Antibody substitutions at the surface of an MPN domain-containing protein

The antibody Fv in this series covered a surface of an MPN domain-containing protein made up largely of strands near the two ends of the target chain, together with its C-terminal tail and part of a helix.

Target sequence: MKLRNLNMDVEVQIPKGLLNKIVDAGIKMYPKEYGGFLIGFYSEDFKTLHITETILPSEYRNSKYSFERSAKGIKGELKRLYSLNPKQHYVGEWHTHPDNSTQFSITDLNAMIEIAECKTVGINNPTLMILSINKSRLNDFEFYVYNDKKLLRYE

Starting Fv: VH: EVQLVQSGAEVKKPGESLKISCKGSGYTFTDFNIAWVRQMPGKGLEWMGMIGPANSVTRYSPSFQGQVTISADKSITTAYLQWSSLKASDTAMYYCARGSSDLYRFLAYWGQGTLVTVSS VL: DIVMTQTPLSSPVTLGQPASISCRSSQSVYNDVDILLLSWLQQRPGQPPRLLIYKAKNRASGVPDRFSGSGAGTDFTLKISRVEAEDVGVYYCMQAIQGLRTFGGGTKVEIK

Structure prediction before any mutation:
């Protein structure tokens, strides 16, 4: 699946199998929000983001209206992925909005600002995927890319 | 109220240039892509391409790449469709369209259309 | 390379009777995602197109409940339960797949 963001002149690509894995993981946690890390790489011209894997968090807090996660316990898998060719690294995050829209909240925006300002992460333009789910299926999804205190929607 | 208001009908000869317009109002123009759709006489709809008005990045359908130019001027909230040399086969109705906040992949708002007639 | 095929090309209908319009995509792109990317447009004579159905089954604002959409995979259907005179026009499906928009060829609904 391919989506385009004209504002950033970038395309995001995600394999069908990975999208299904993410949807299934989110539905398992219904009616609570759930999420994880997006792993991938940009093409050499930085015009294509390839999302290749998701890592589910080992430590997290979630409710019907919130999701928080820790990077603790995933360091080994990140190191393994970074050793691949092409190198694969953290590119963003996903989370679900059970019975709600794919519109990002101010909390979602602030979380992405914190990630973009985190020097140890080293990513200026993290990607956010929001999935609207019910108890049995995906209702909608959106991709966003963070730039300069804004989340810019793909289509 | 969101509105897309297009320029008036055009009657042209083959080989002439043309630039038609789509003025957006009632919303923040740079927040939404503008698409162009062709409808030839008695035929169906054809998606031509779109533009992101904030930075003027375009995306064309393969069938229309190199055939037309899509542009925008965000200072006057206007998108354009342009031909450098018209052909008789360019005779058609041309629509601009955009999505909505919740439905932005879909064509929720439509301009009234601009009829372009190219004849010798 | 996605082709949207609509059937029938013309659907003459007695006033007050149902109409059914089919749309088929040439390829299944994604399981439950395909339905999220499909819409139906209505074009009345002499008017611009209007969004009728989005995400395969959801009516746009102001669309009467006699219109309903359904489908799964590559096969989609628009139904009008009781055709009224104002429903005369051409109906198009549209798929928003892989960063492109692709229309079906259209189905003309007319009163016989």
């Amino acid at each position: 699946m391919k989506l385009r963001n004209l504002n950033m002149d970038v395309e995001v690509q995600i394999p069908k199998g990975l999208l299904n894995k993410i949807v299934d993981a989110g539905i398992k946690m219904y009616p609570k929000e759930y999420g994880g890390f997006l792993i991938g790489f940009y093409s050499e011209d930085f015009k294509t983001l390839h999302i290749t894997e998701t890592i589910l968090p080992s430590e997290y807090r979630n409710s019907k209206y919130s999701f928080e996660r820790s990077a603790k316990g995933i360091k080994g898998e990140l190191k393994r992925l970074y050793s691949l060719n092409p190198k694969q690294h953290y590119v963003g995050e996903w989370h679900t909005h059970p019975d709600n829209s794919t519109q990002f909240s101010i909390t979602d925006l602030n979380a992405m600002i914190e990630i973009a300002e985190c020097k140890t992460v080293g990513i200026n333009n993290p990607t956010l995927m929001i999935l609207s789910i019910n108890k049995s299926r995906l209702n909608d999804f959106e991709f966003y890319v963070y730039n300069d205190k804004k989340l810019l929607r793909y289509e | 109220e969101v509105q897309l208001v297009q320029s008036g009908a055009e009657v042209k000869k083959p080989g002439e240039s043309l630039k038609i317009s789509c003025k957006g109002s009632g919303y923040t123009f740079t927040d939404f892509n503008i698409a162009w759709v062709r409808q030839m006489p008695g035929k169906g709809l054809e998606w031509m391409g779109m533009i992101g008005p904030a930075n003027s990045v375009t995306r064309y359908s393969p069938s229309f790449q190199g055939q037309v130019t899509i542009s925008a001027d965000k200072s006057i909230t206007t998108a354009y469709l342009q031909w450098s040399s018209l052909k008789a086969s360019d005779t058609a109705m041309y629509y601009c369209a955009r999505g909505s906040s919740d439905l932005y992949r879909f064509l929720a708002y439509w301009g009234q259309g601009t009829l372009v007639t190219v004849s010798s | 390379d996605i082709v949207m095929t609509q059937t029938p090309l013309s659907s003459p209908v007695t006033l007050g009777q149902p109409a059914s319009i089919s749309c088929r995509s040439s390829q299944s792109v994604y399981n439950d995602v395909d339905i999220l990317l499909l819409s139906w447009l209505q074009q009345r004579p002499g008017q611009p197109p209007r969004l009728l159905i989005y995400k395969a089954k959801n009516r746009a604002s102001g669309v009467p409940d006699r219109f309903s959409g359904s489908g799964a995979g590559t096969d989609f259907t628009l139904k009008i339960s009781r055709v009224e005179a104002e429903d005369v026009g051409v109906y198009y499906c549209m798929q928003a797949i892989q960063g492109l928009r692709t229309f079906g060829g259209g189905t003309k609904v007319e009163i016989k």

All structures here were predicted, and every outcome came from a computed score of the interface, with no experiment to confirm it. Antibody residues carry H: for the heavy chain or L: for the light chain, and residues without a prefix belong to the target. Numbering is sequential along each chain and follows no antibody scheme. Each variant was built from and compared with the current lead, which was initially the starting Fv.

The first variant combined H:M50H and H:G52L in CDR-H2, and it underperformed badly in silico. H:M50 had packed against L6 and E155, while H:G52 had just grazed L6. The variant could not be placed on the target with confidence. A polar ring beside the target leucine, or added bulk where there had been no side chain, could each have been responsible.

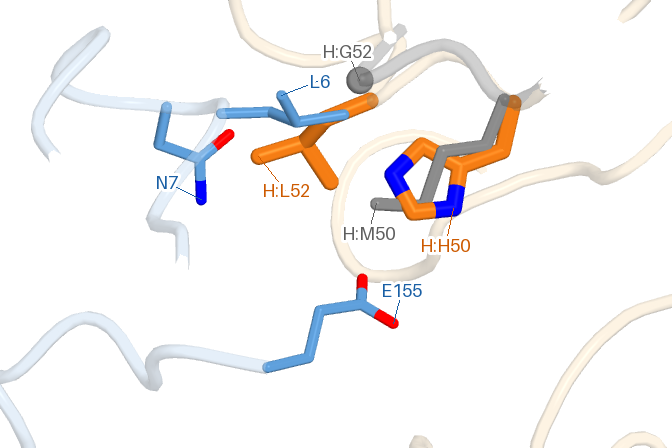
H:M50H and H:G52L overlaid on the earlier pose near L6, N7 and E155, with old side chains in gray, new ones in orange and target residues in blue. Here and below, any dashes link polar atoms that lie close in one sampled model; the text goes by what most predictions agree on, which may be fewer bonds.

L:D32S, in CDR-L1, gave a poorer predicted binder. The aspartate had made only marginal contact with R137, and the serine variant had no reliable pose. Losing a negative charge near an arginine may have mattered, but so faint a contact did not really explain the result.

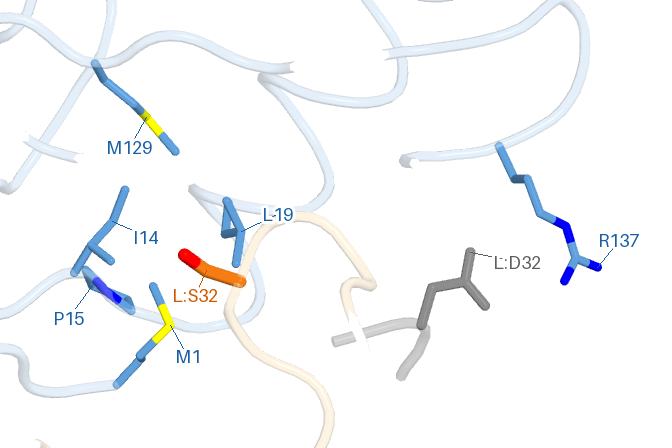
L:D32S overlaid on the earlier pose, with target residues including M1, L19 and R137.

With H:M50K, predicted affinity was lower. Lysine might seem a natural partner for E155, but the methionine had also lain against L6, and no dependable binding mode emerged once it was replaced. Presumably a charged group was a poor fit beside that hydrophobic side chain.

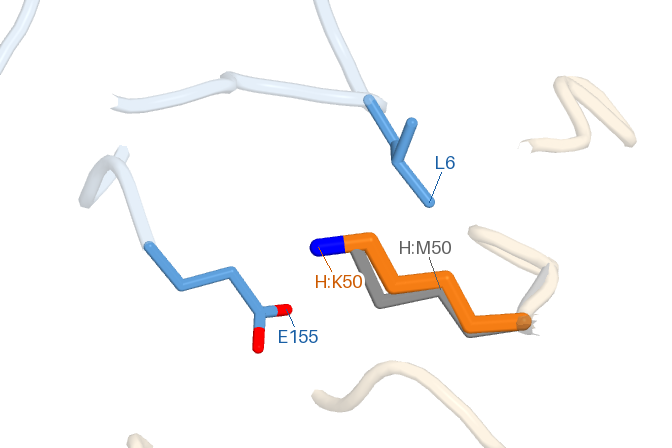
H:M50K superimposed on the earlier pose beside L6 and E155.

Pairing H:Y104E in CDR-H3 with L:G99E in CDR-L3 was far inferior by the score. The tyrosine had packed against E142, R153, Y154 and E155, with hydrogen bonds to E142 and the Y154 backbone. The glycine had only brushed K2, R4 and E155. The new complex was too uncertain to interpret, but removing a broad aromatic surface and adding carboxylates near acidic target residues were both plausible costs.

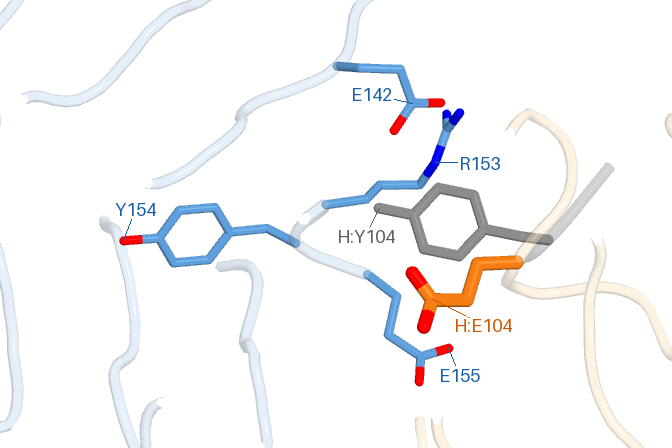
H:Y104E shown with E142, R153, Y154 and E155.

H:S101Y, also in CDR-H3, underperformed in silico. The serine had hydrogen-bonded to R153 through its backbone, which tyrosine could in principle do as well. The prediction settled on no clear pose, however, so the large ring may have crowded the site or altered the loop.

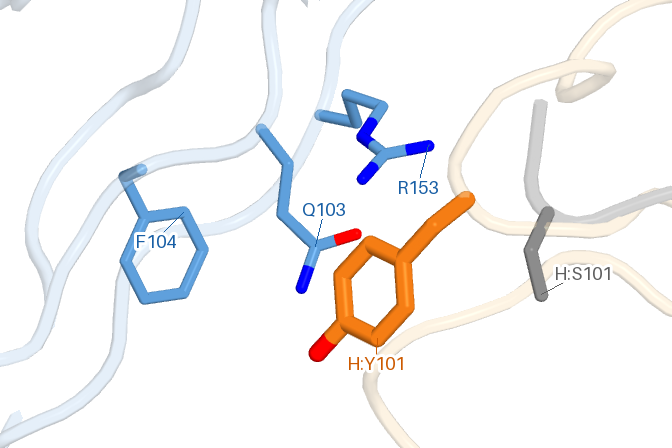
H:S101Y beside Q103, F104 and R153.

The CDR-H2 pair H:M50I and H:N55S outperformed the starting Fv in silico and became the current lead. Isoleucine kept the packing against L6 and gave up methionine's contact with E155. Serine, like the asparagine before it, lay against N7 and hydrogen-bonded to the backbone of L6 and N7. The pose also shifted: L:N31 gained packing with M1, L:V33 with L138 and L:I35 with D140, while H:R105 came away from F141 and L:L36 from L138. More compact side chains may have let the Fv seat better, though neither substitution could be credited alone.

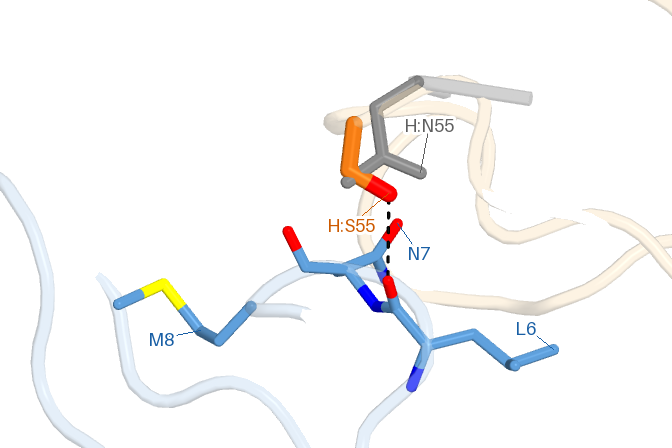
H:N55S next to L6, N7 and M8.

Predicted affinity was much lower when H:S100G and H:S101D were made together in CDR-H3. H:S100 had scarcely reached R153, and H:S101 had held it with a backbone hydrogen bond. An aspartate could in theory pair with that arginine, but the variant yielded no trustworthy pose. Extra flexibility or the new charge may have disturbed the loop.

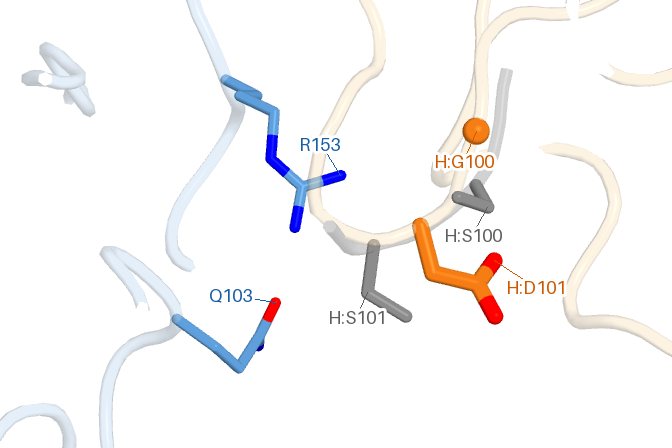
H:S100G and H:S101D near Q103 and R153.

H:A54L in CDR-H2 produced a better predicted binder and was carried forward. Alanine had packed against N7 and hydrogen-bonded to it through the backbone. Leucine preserved both interactions and also reached L152. The gain probably came from this leucine-to-leucine contact, which added hydrophobic packing without sacrificing anything already there.

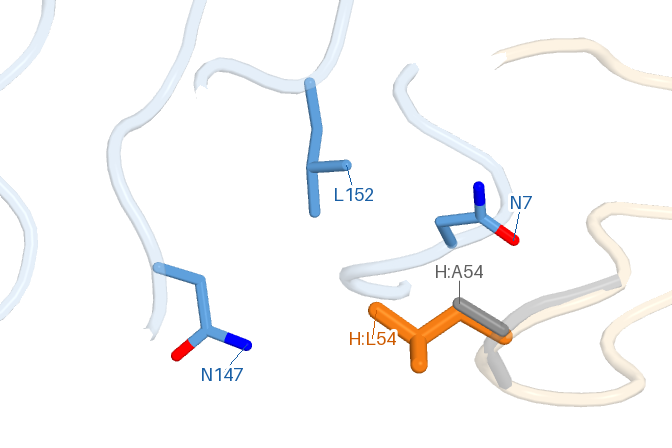
H:A54L with N7, N147 and L152.

A variant carrying H:L54I and the CDR-L3 substitution L:R101Y underperformed the current lead by a wide margin in silico. Isoleucine retained leucine's contacts with N7 and L152. In contrast, L:R101 had formed a salt bridge with E155, and the tyrosine found no consistent partner on the target. The lost charge pair was the likelier cause, although a cost from the branching of isoleucine could not be excluded.

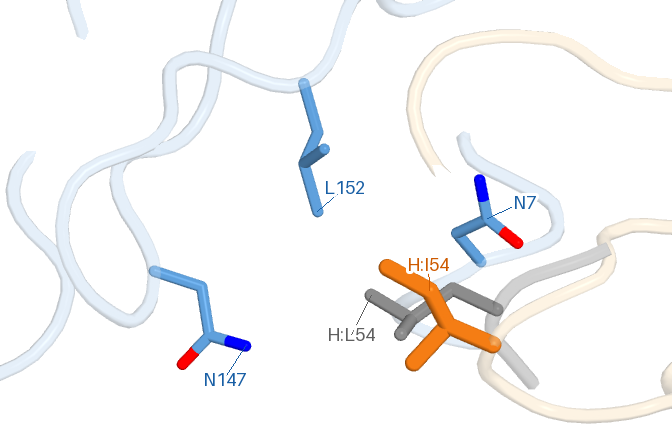
H:L54I alongside N7, N147 and L152.

H:S55E was far inferior by the score. Glutamate still rested against N7, but serine's hydrogen bonds to the backbone of L6 and N7 were gone. A short hydroxyl can both donate and accept hydrogen bonds at close range. The longer carboxylate normally only accepts them, which probably made it a poor match for this stretch of main chain.

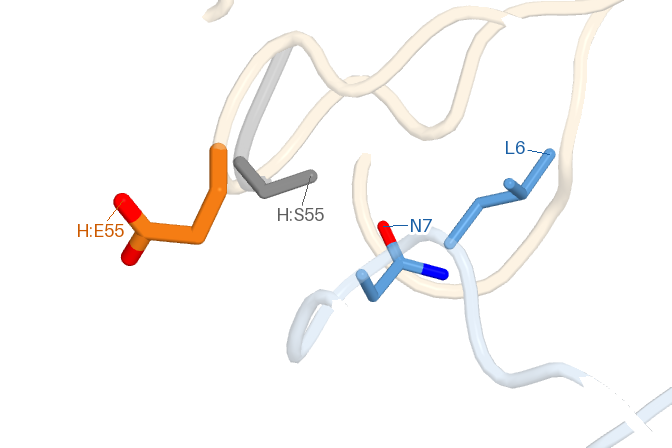
H:S55E beside L6 and N7.

H:S101G lowered predicted affinity. Glycine kept the backbone hydrogen bond to R153, so the contacts offered no explanation. Taken with the tyrosine and aspartate variants, the result suggested that serine suited the loop by being small and neutral without being as flexible as glycine.

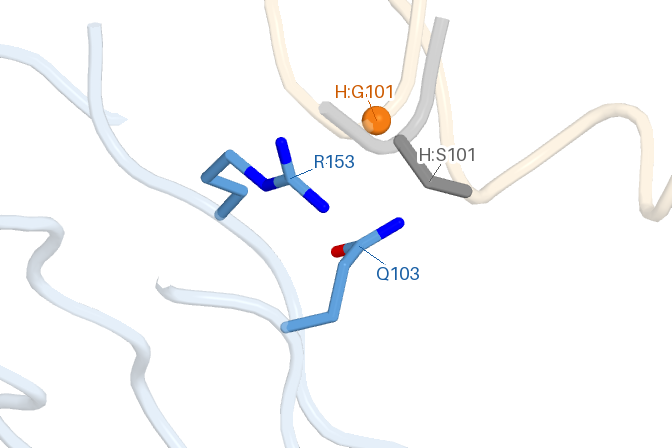
H:S101G shown with Q103 and R153.

Combining the reversion H:S55N with H:Y104S made a much poorer predicted binder. Asparagine kept the packing and the backbone bond at N7 but lost the bond to L6. In the current lead, H:Y104 had spanned R153, Y154 and E155 and hydrogen-bonded to the R153 backbone. Serine there gained a hydrogen bond to E142 but packed only against R153, and the salt bridge from H:R105 to E142 disappeared. Reduced coverage of the target's tail likely contributed, though the effects of the two substitutions were not separated.

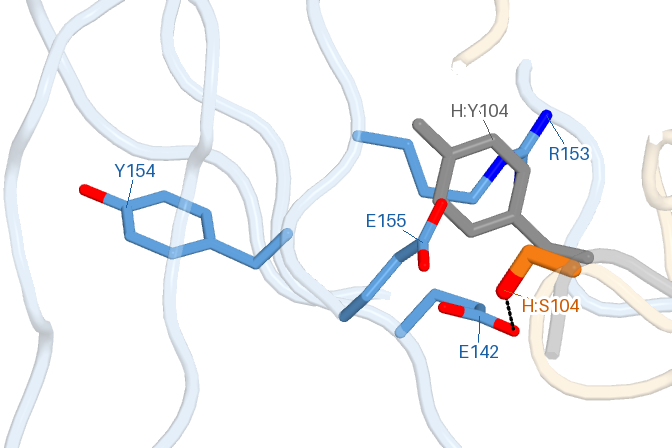
H:Y104S among E142, R153, Y154 and E155.

H:R59E in CDR-H2 together with L:V33Y in CDR-L1 was inferior by the score. Glutamate turned a like-charge approach to R4 into a salt bridge and packed against L6. Tyrosine kept valine's contacts with L19, L138 and F141 and added N20 and V23 on the helix. Elsewhere, H:D31 gained a salt bridge with K150 and L:I35 met N139, while L:D32 lost its hydrogen bond to the M1 backbone. These mostly attractive-looking changes did not account for the outcome, a reminder that added contacts need not improve an interface.

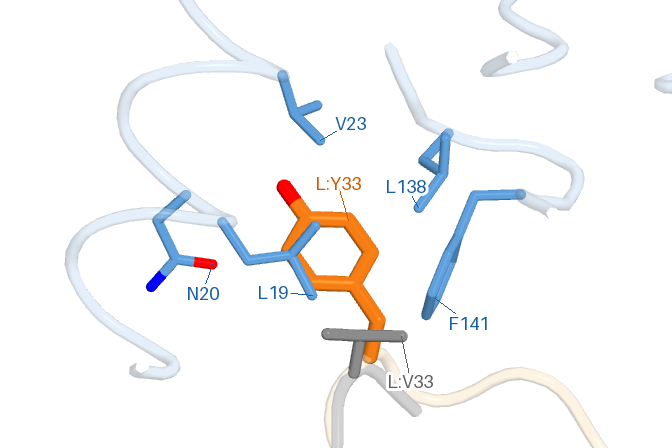
L:V33Y with L19, N20, V23, L138 and F141.

For L:I35H in CDR-L1, predicted affinity was far lower. Isoleucine had packed against both D140 and F141. Histidine stayed against D140 and formed a hydrogen bond with it, but lost F141. The polar bond was apparently a poor trade for a hydrophobic side chain next to that aromatic ring.

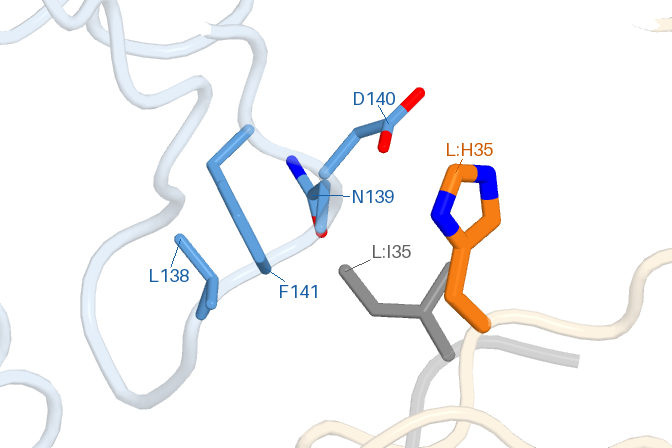
L:I35H beside L138, N139, D140 and F141.

L:Y30D, in the same loop, was superior by the score and was kept in the current lead. Neither tyrosine nor aspartate made a persistent target contact, so the effect was presumably indirect, perhaps through loop shape or charge. Nearby, L:D32 gained packing against K16. In the heavy chain, new hydrogen bonds ran from H:S55 to N7 and from H:R105 to the E155 backbone, while H:T30 lost its bonds to N7 and K150 and H:S55 lost its bond to the L6 backbone. It was unclear which of these rearrangements mattered.

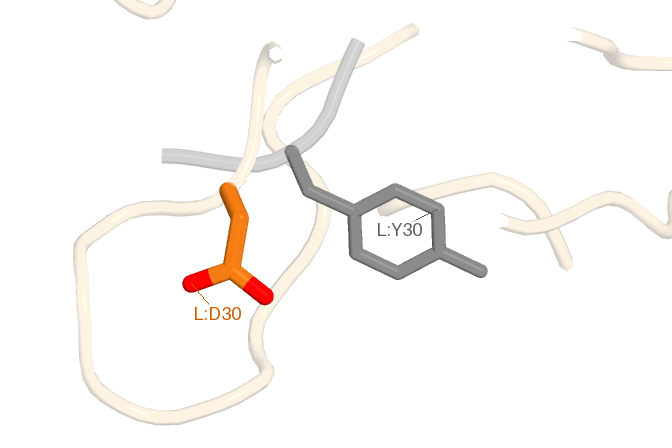
L:Y30D, with no target residue near enough to be drawn.

H:Y104E, this time on its own, greatly underperformed in silico. Where tyrosine had lain across R153, Y154 and E155, glutamate touched only R153. The pose moved, and the hydrogen bonds from H:S55 to N7 and from the L:D32 backbone to N20 were lost. This isolated the cost of replacing the tyrosine and, in line with the serine variant, suggested that its broad ring helped hold the Fv in place.

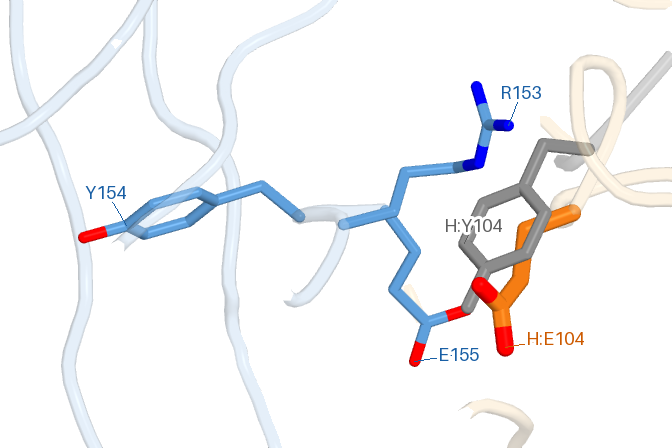
H:Y104E next to R153, Y154 and E155.

H:G52M gave a far poorer predicted binder. Glycine had sat just within reach of L6 and N7, and with methionine there the Fv could not be positioned reliably. As the earlier variant containing H:G52L had behaved similarly, this position probably had little room for a bulky side chain or needed the backbone freedom of glycine.

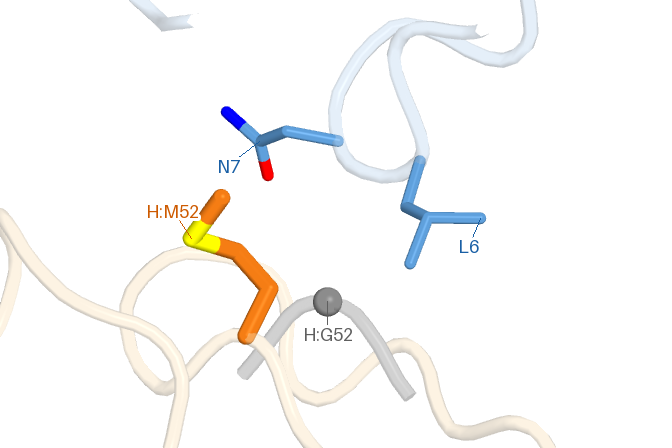
H:G52M near L6 and N7.

The best design of the series carried H:M50I, H:A54L, H:N55S and L:Y30D. It was far superior to the starting Fv by the score, and its interface was predicted with confidence.

Final Fv: VH: EVQLVQSGAEVKKPGESLKISCKGSGYTFTDFNIAWVRQMPGKGLEWMGIIGPLSSVTRYSPSFQGQVTISADKSITTAYLQWSSLKASDTAMYYCARGSSDLYRFLAYWGQGTLVTVSS VL: DIVMTQTPLSSPVTLGQPASISCRSSQSVDNDVDILLLSWLQQRPGQPPRLLIYKAKNRASGVPDRFSGSGAGTDFTLKISRVEAEDVGVYYCMQAIQGLRTFGGGTKVEIK

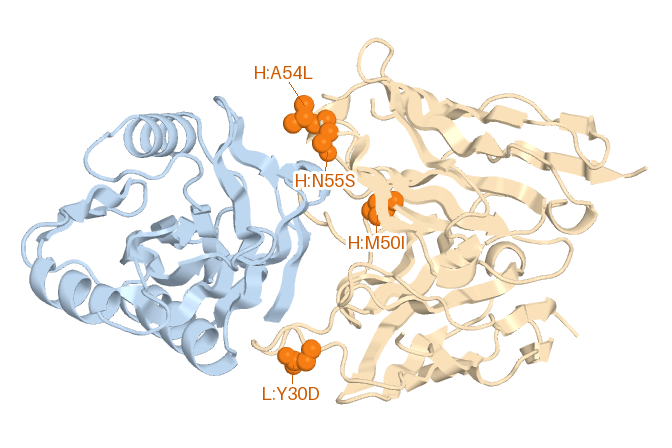
The whole final complex, with the target in pale blue, the Fv in pale orange and side chains that differ from the start as orange spheres.

Against this target, the predictions favored a CDR-H2 that fitted closely around L6 and N7, with an aliphatic residue at H:50, glycine at H:52, a leucine at H:54 that reached L152 and a small hydrogen-bonding side chain at H:55. At the target's C-terminal end, they favored serine at H:101, the aromatic ring of H:Y104 across R153 to E155, and the positive charge of L:R101 paired with E155. In CDR-L1, the preferred residues were aspartates at L:30 and L:32, with the aliphatic L:V33 and L:I35 facing the hydrophobic patch of L19, L138 and F141.

By the same predictions, the things to avoid were bulk at H:52, lysine at H:50, glutamate at H:55, histidine at L:35, replacement of H:S101, and a small or acidic residue at H:104. Keeping the existing packing and backbone hydrogen bonds generally fared better in silico than introducing a charge opposite a charged target residue.